User: The target is the HSR domain of Mus caroli interferon-induced protein 75: MFTLTKALEKALLQHFIYMKVNIAYAINKSFPFFETLRDNSFITERMYKESLEACQNLVPLSKVVHNILTSLEQTFQPSVLLTLFSQVNLREYPSLVAIFRSFRNVGY

The starting nanobody, numbered sequentially, is: QLQLVESGGGLVQAGGSLRLSCTASGRTYVMGWFRQGPGKEREFVARIIWSSGSTYYADSVKGRFTISRDNAKNTLYLQMNSLKSEDTAVYYCAARGLDDVNLYLSVVSWGKGTRVTVSS

The predicted pose of the binder on its target:
């Protein structure tokens, strides 16, 4: 794993903030978005449970996802991008592919 | 596409009762009721998990409203008792389907709404 420069980490965070709504709309089904984040310790079991309960209470999925992304922003670790744009998520959420590509250009 | 058709709205005096119905065109994971009063944002009322029958209510309606379902008719009900003027709203049926292969939660589908007016 390459060590990220402070400048690159800041640029990745700014682009993440910019793309939160686009990411939220790309997540059109619950599995495995929430599970991959919980399994990799980017969200707590409580956050996971609360997100599924919100879905059970008919909160729109994009809003539930956006709330999770906002929490990730506040504790931002660039490694979360590896989970968000993992092969499984890119397969299950094809709309993420264009967003993933936009992250690959950050810092140039 | 999941279609939801509400019925049962009308004019009722304060203290009265009314029963709303909503028929779904297909299988659902969860169904519920939202309402929107004049000049207000749409708010959650109640929901029921279709398979288990587990219910959840907004605090403002607890003890007065009962959500229920009839599996044979694929129909959701809201029994509204002890109605108050603040219950005046358009009531919307809402549902989320579930992909049974992978337990995915689909987007929320909405009915057109049924009007409830509670007069003093």
């Amino acid at each position: 794993m390459f060590t990220l420069t402070k400048a690159l980490e800041k640029a990745l965070l700014q682009h993440f903030i910019y793309m939160k709504v686009n990411i939220a709309y790309a997540i059109n089904k619950s599995f495995p978005f929430f599970e991959t984040l919980r399994d990799n310790s980017f969200i707590t079991e409580r956050m996971y449970k609360e997100s599924l309960e919100a879905c059970q209470n008919l909160v729109p999925l994009s809003k539930v996802v956006h709330n999770i992304l906002t929490s990730l922003e506040q504790t931002f670790q660039p490694s979360v991008l590896l989970t968000l744009f993992s092969q499984v998520n890119l397969r299950e959420y094809p709309s993420l592919v264009a967003i993933f590509r936009s992250f690959r250009n950050v810092g140039y | 596409q999941l279609q939801l058709v509400e019925s049962g709205g009308g004019l009722v005096q304060a203290g009265g009762s009314l029963r709303l119905s909503c028929t779904a065109s297909g299988r659902t994971y969860v169904m519920g009721w939202f309402r929107q009063g004049p000049g207000k944002e749409r708010e959650f009322v109640a929901r029921i998990i279709w398979s288990s029958g587990s219910t959840y209510y907004a605090d403002s309606v607890k003890g007065r409203f009962t959500i229920s379902r009839d599996n044979a008719k694929n129909t959701l009900y809201l029994q509204m008792n002890s109605l108050k003027s603040e219950d005046t709203a358009v009531y919307y049926c809402a549902a989320r389907g579930l992909d049974d292969v992978n337990l995915y939660l689909s987007v929320v589908s909405w009915g057109k709404g049924t009007r409830v007016t509670v007069s003093s």

All structures and binding effects here are computed predictions, not measurements.

What does R47A+Y56S, flanking the binder's CDR2, do?

Advisor: The starting design has no reliable pose, so neither old residue has known contacts. The mutant is predicted to bind more weakly. Its placement is also uncertain, and the starting design remains the template.

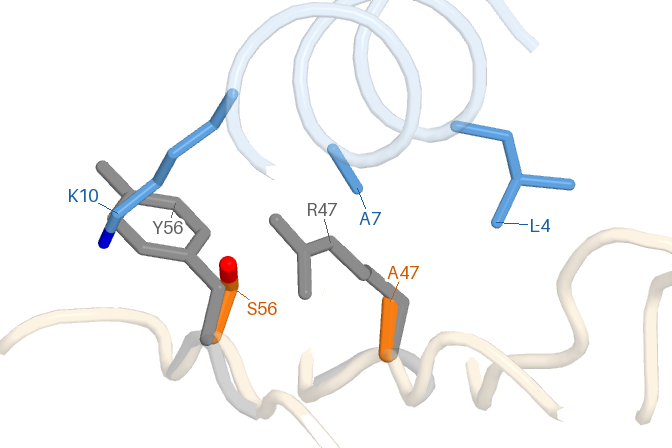
R47A+Y56S near target L4, A7 and K10, with the old binder overlaid on the new pose (old side chains gray, new orange, target blue). The close-ups each come from a single predicted structure, whose polar contacts are dashed; the text counts only contacts that most of the models share.

User: What about R96K+V108I in CDR3?

Advisor: Predicted binding is probably weaker. Both substitutions are conservative, and there is no dependable pose to suggest a reason.

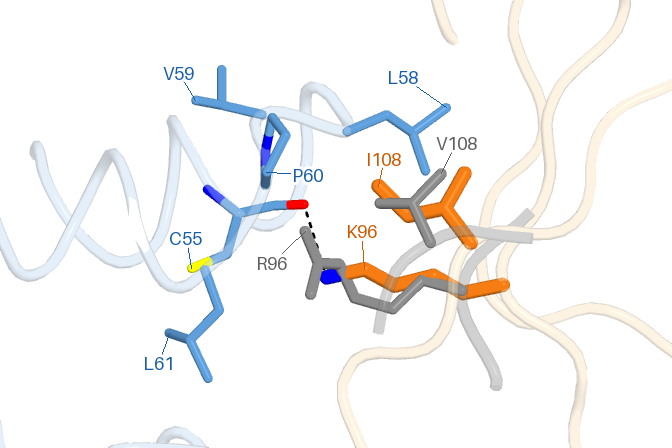
R96K+V108I near target C55, L58 and P60.

User: And A94W+A95V, at the base of CDR3?

Advisor: This pair is expected to hurt. Both add bulk, but whether that crowds the fold or the target is unresolved.

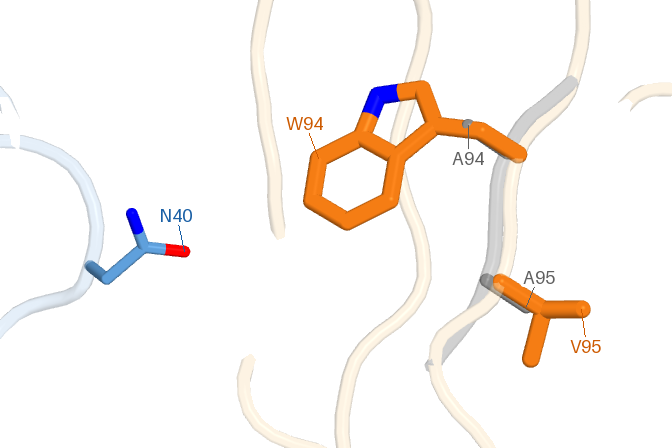
A94W+A95V near target N40, old binder overlaid.

User: How about V30I+Y104L, in CDR1 and CDR3?

Advisor: Predicted affinity decreases. The binder gains a methyl group and loses an aromatic ring, with no trustworthy contacts to explain the drop.

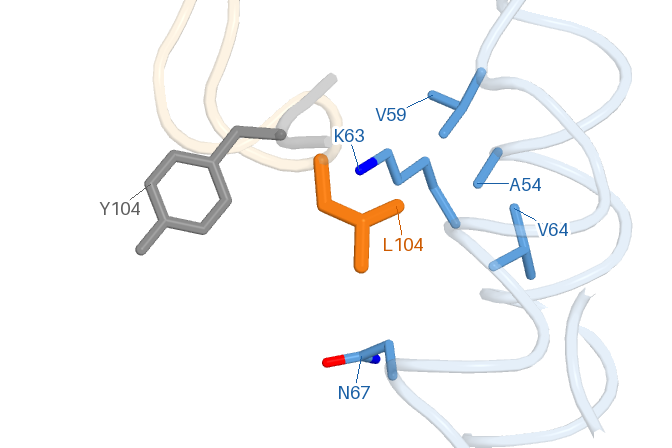
Y104L near target A54, V59 and K63, old binder overlaid.

User: What does R96Q+L98P do to CDR3?

Advisor: It is predicted to be deleterious. It removes a charge and restricts the backbone, but the pose stays too uncertain to blame either change.

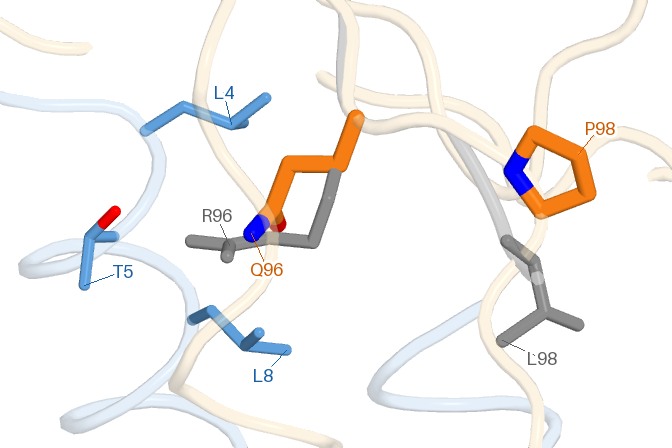
R96Q+L98P near target L4, T5 and L8, old binder overlaid.

User: And I49L+L103V, in CDR2 and CDR3?

Advisor: Neither old residue has an assignable partner. Predicted binding is stronger, and this mutant becomes the template. A credible pose emerges, with binder L49 against target Q56 and binder V103 against target K29. The reshaped hydrophobic side chains may fit the carbon stems of these polar residues better, though neither is tested alone.

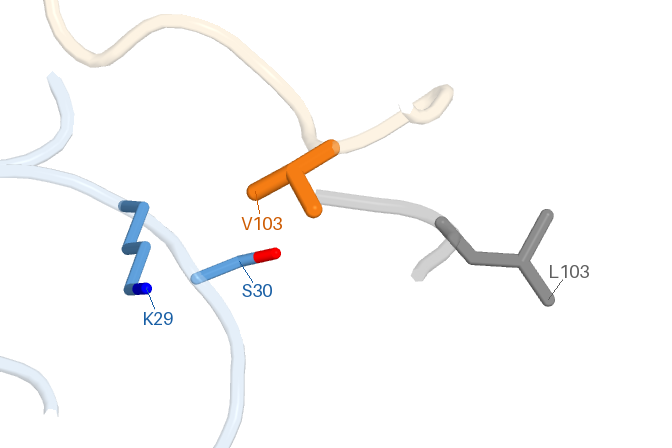
L103V near target K29 and S30.

User: What about S106G+V108I, late in CDR3?

Advisor: Binder S106 rests against target N28 and L61, sharing a backbone hydrogen bond with the latter, while V108 touches target L58. Predicted affinity increases greatly, so both substitutions join the template. G106 bonds backbone to backbone with target N28, and I108 spans target L58 and P60. Glycine may let the loop settle differently, while the larger isoleucine covers more hydrophobic surface.

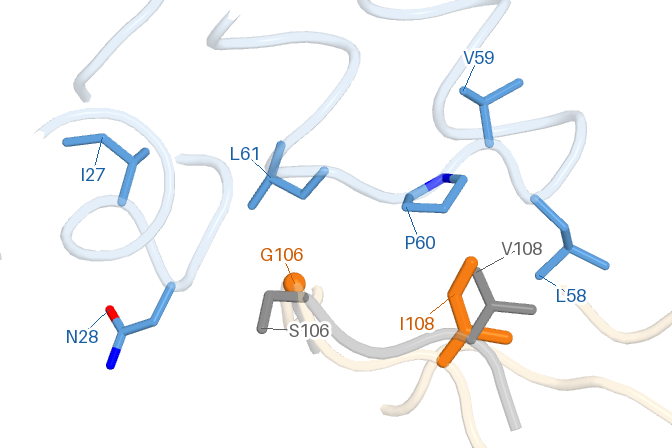
S106G+V108I near target N28, L58, P60 and L61.

User: How does Y29R+L49I, in CDR1 and CDR2, fare?

Advisor: Both old residues lean on target Q56, and Y29 also hydrogen-bonds to it. The mutant is predicted to bind far more weakly. I49 still touches that glutamine, but R29 finds no lasting partner, and binder R47 loses its bond to the glutamine's backbone. A loosened hold around target Q56 is a plausible cause.

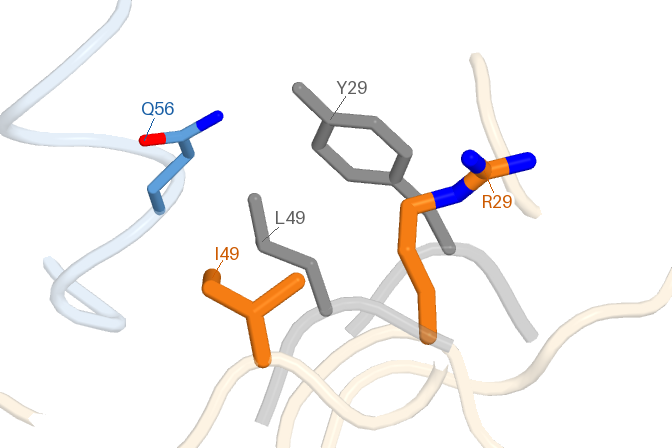
Y29R+L49I near target Q56.

User: And A95L+G106K, toward either end of CDR3?

Advisor: Binder A95 grazes target L58, and G106 bonds to the backbone of target N28. The pair is expected to hurt badly. No reliable pose remains, perhaps because long side chains lack room at one or both sites.

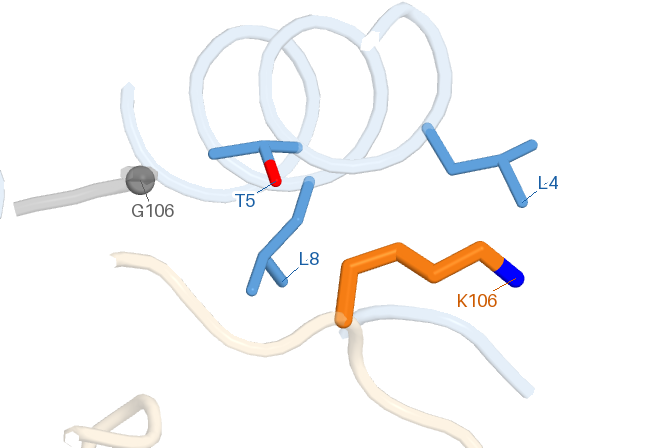
G106K near target L4, T5 and L8, old binder overlaid.

User: What about R47T+I108F?

Advisor: Binder R47 hydrogen-bonds to target N57 and the target Q56 backbone, while I108 covers target L58 and P60. Predicted binding is much weaker, and the placement becomes uncertain. Threonine probably cannot match arginine's reach, and phenylalanine may be too bulky for the patch.

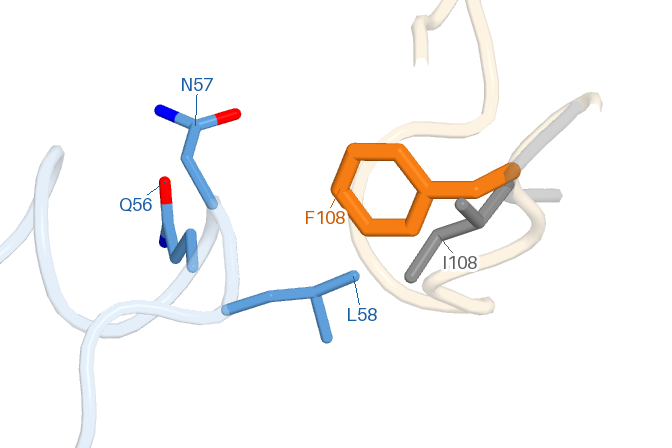
I108F near target Q56, N57 and L58, old binder overlaid.

User: And R47T+L49S?

Advisor: Both old residues engage target Q56, with R47 also reaching target N57. This is predicted to be strongly deleterious. The new contacts cannot be assigned, but two short polar side chains would likely give up both hydrogen bonds and packing.

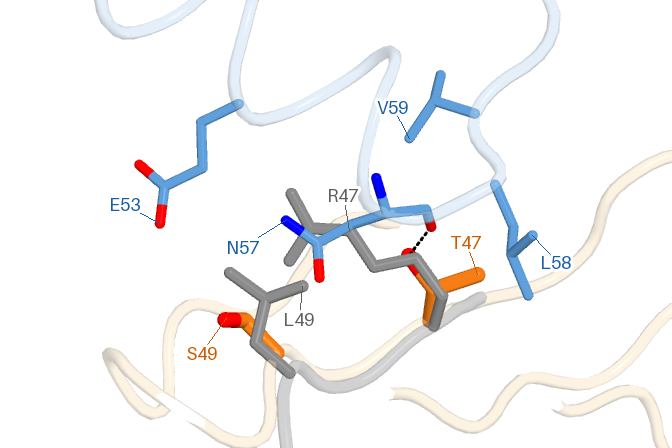
R47T+L49S near target E53, N57 and L58, old binder overlaid.

User: What does L49I+R96K do?

Advisor: Binder L49 touches target Q56. R96 lies against target C55 and hydrogen-bonds to the backbones of target C55 and V59. Predicted affinity decreases sharply, leaving no dependable pose. Lysine keeps the charge but lacks the branched guanidinium group probably needed to bridge two carbonyls. L49I may contribute too.

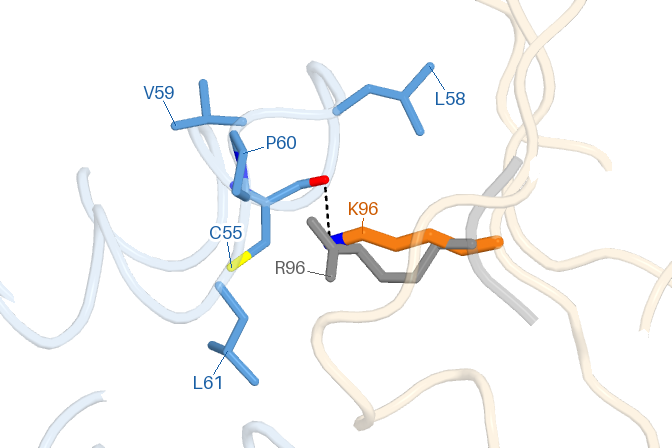
R96K near target C55, L58 and V59.

User: How about Y56Q+V103H?

Advisor: Binder Y56, just past CDR2, brushes target N57, and V103 contacts target K29 and F31. The mutant is predicted to bind more tightly and becomes the template. Binder Q56 still only skims target N57, H103 rests on target F31, and the backbone of binder Y104 gains a hydrogen bond to target S30. Histidine's ring may suit the phenylalanine and reposition its neighbor, but the two substitutions cannot be separated.

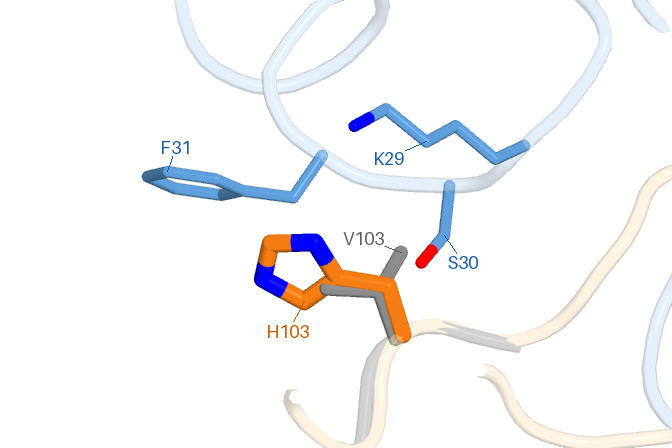
V103H near target K29, S30 and F31.

User: And Q56Y+R96G in the binder?

Advisor: Binder Q56 makes glancing contact with target N57, while R96 bridges target C55 and V59. Predicted binding is far weaker, with no convincing placement. Glycine cannot supply that bridge, which seems a likelier cause than the restored tyrosine.

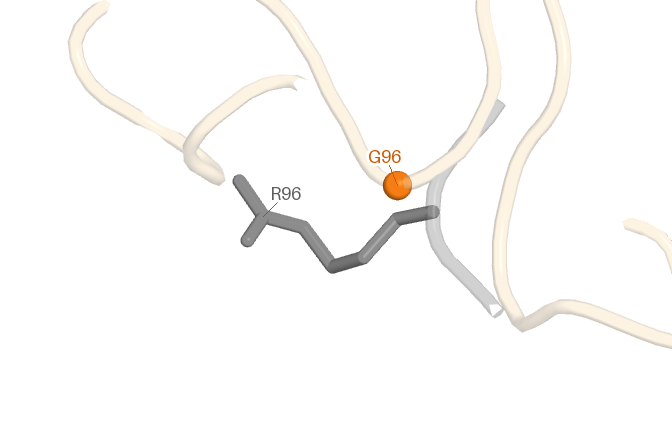
R96G with the old binder overlaid and no target residue close enough to draw.

User: What about L98P+G106T?

Advisor: Binder L98 has no consistent partner, and G106 pairs with the backbone of target N28. These substitutions are expected to hurt considerably. P98 also lacks a partner, and T106 merely grazes target N28, without the bond. New contacts form at target E53 and N57, but binder Y29 and R47 each lose an interaction with target Q56. A more constrained CDR3 may shift the whole binder.

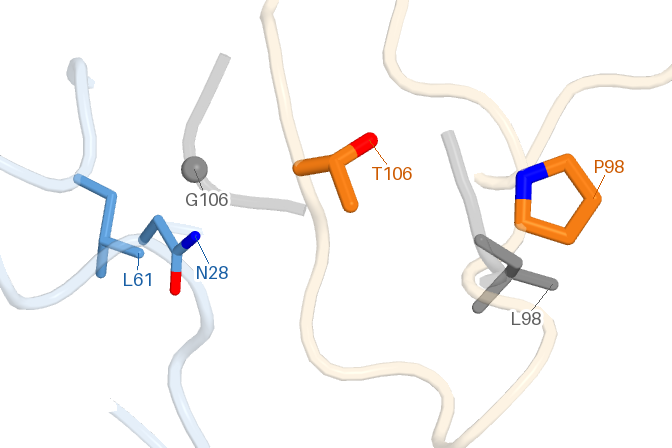
L98P+G106T with target N28 and L61.

User: What does Y29L+G32Q do, in and just after CDR1?

Advisor: Binder Y29 lies against target Q56 and hydrogen-bonds to it, while G32 only brushes target L58. Predicted affinity decreases steeply, and the pose becomes too uncertain to assign contacts. Leucine's side chain cannot make tyrosine's hydrogen bond, and glutamine may crowd target L58, so either could be responsible.

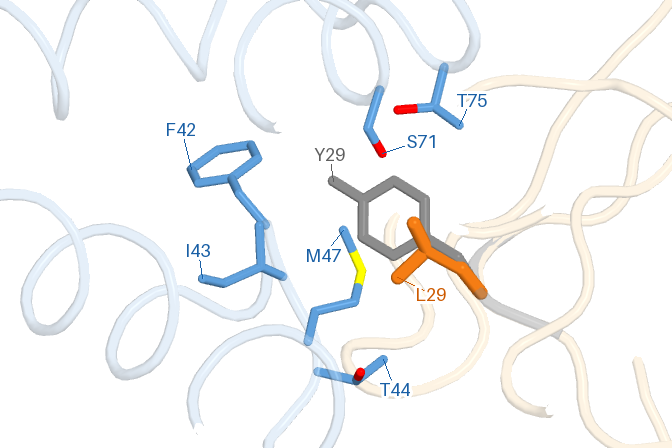
Y29L near target F42, I43, T44 and M47, old binder overlaid.

User: And G106S+I108V?

Advisor: Binder G106 bonds to target N28, and I108 now covers target L58, V59 and P60. The mutant is predicted to bind much more weakly. S106 makes backbone bonds to both target N28 and L61, and binder Y104 gains contact with target L52, but V108 reaches only target L58. Lost hydrophobic coverage may outweigh those gains, or serine may strain the loop.

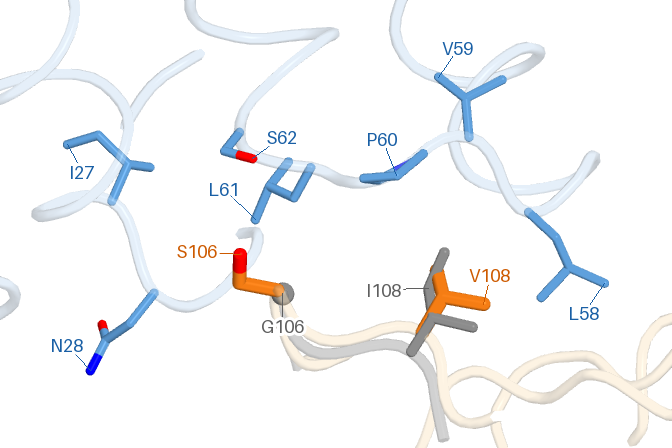
G106S+I108V near target N28, L58, V59, P60 and L61.

User: Which design comes out best overall?

Advisor: The current template, carrying I49L+Y56Q+L103H+S106G+V108I, is predicted to bind far more tightly than the starting nanobody, with moderate confidence in its interface. Its sequence is: QLQLVESGGGLVQAGGSLRLSCTASGRTYVMGWFRQGPGKEREFVARILWSSGSTQYADSVKGRFTISRDNAKNTLYLQMNSLKSEDTAVYYCAARGLDDVNHYLGVISWGKGTRVTVSS

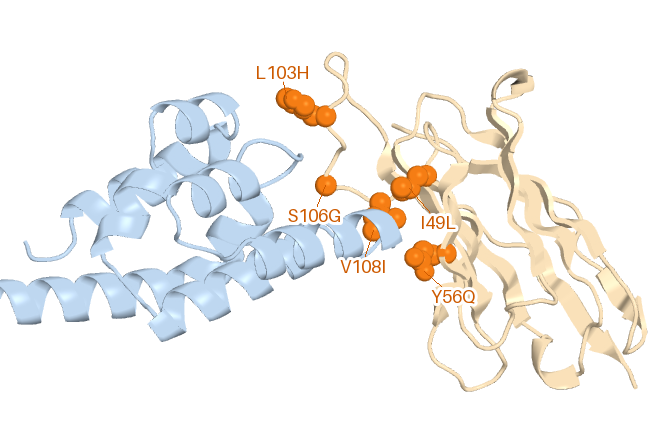
The final complex, with the target pale blue, the binder pale orange and the side chains that differ from the start as orange spheres.

User: What does this target want from a binder?

Advisor: The predictions favor a binder that holds two stretches of the target, C55 to P60 and N28 to F31. On the first, binder Y29 and L49 pack against target Q56, with the tyrosine adding a hydrogen bond. Two arginines supply long-reaching donors: binder R47 to target N57 and the target Q56 backbone, and binder R96 to the backbones of target C55 and V59. Hydrophobic binder V30, F34 and I108 gather around target L58, with the isoleucine extending over target V59 and P60.

On the second stretch, the favored contacts are largely through the backbone, from binder Y104 to target S30 and from binder G106 to target N28, with the ring of binder H103 against target F31.

The predictions disfavor mutants that shorten either arginine, replace binder Y29 or L49, put serine, threonine or lysine at binder position 106, or trade I108 for the smaller valine or bulkier phenylalanine. Because every substitution comes in a pair, these preferences at single positions remain inferences.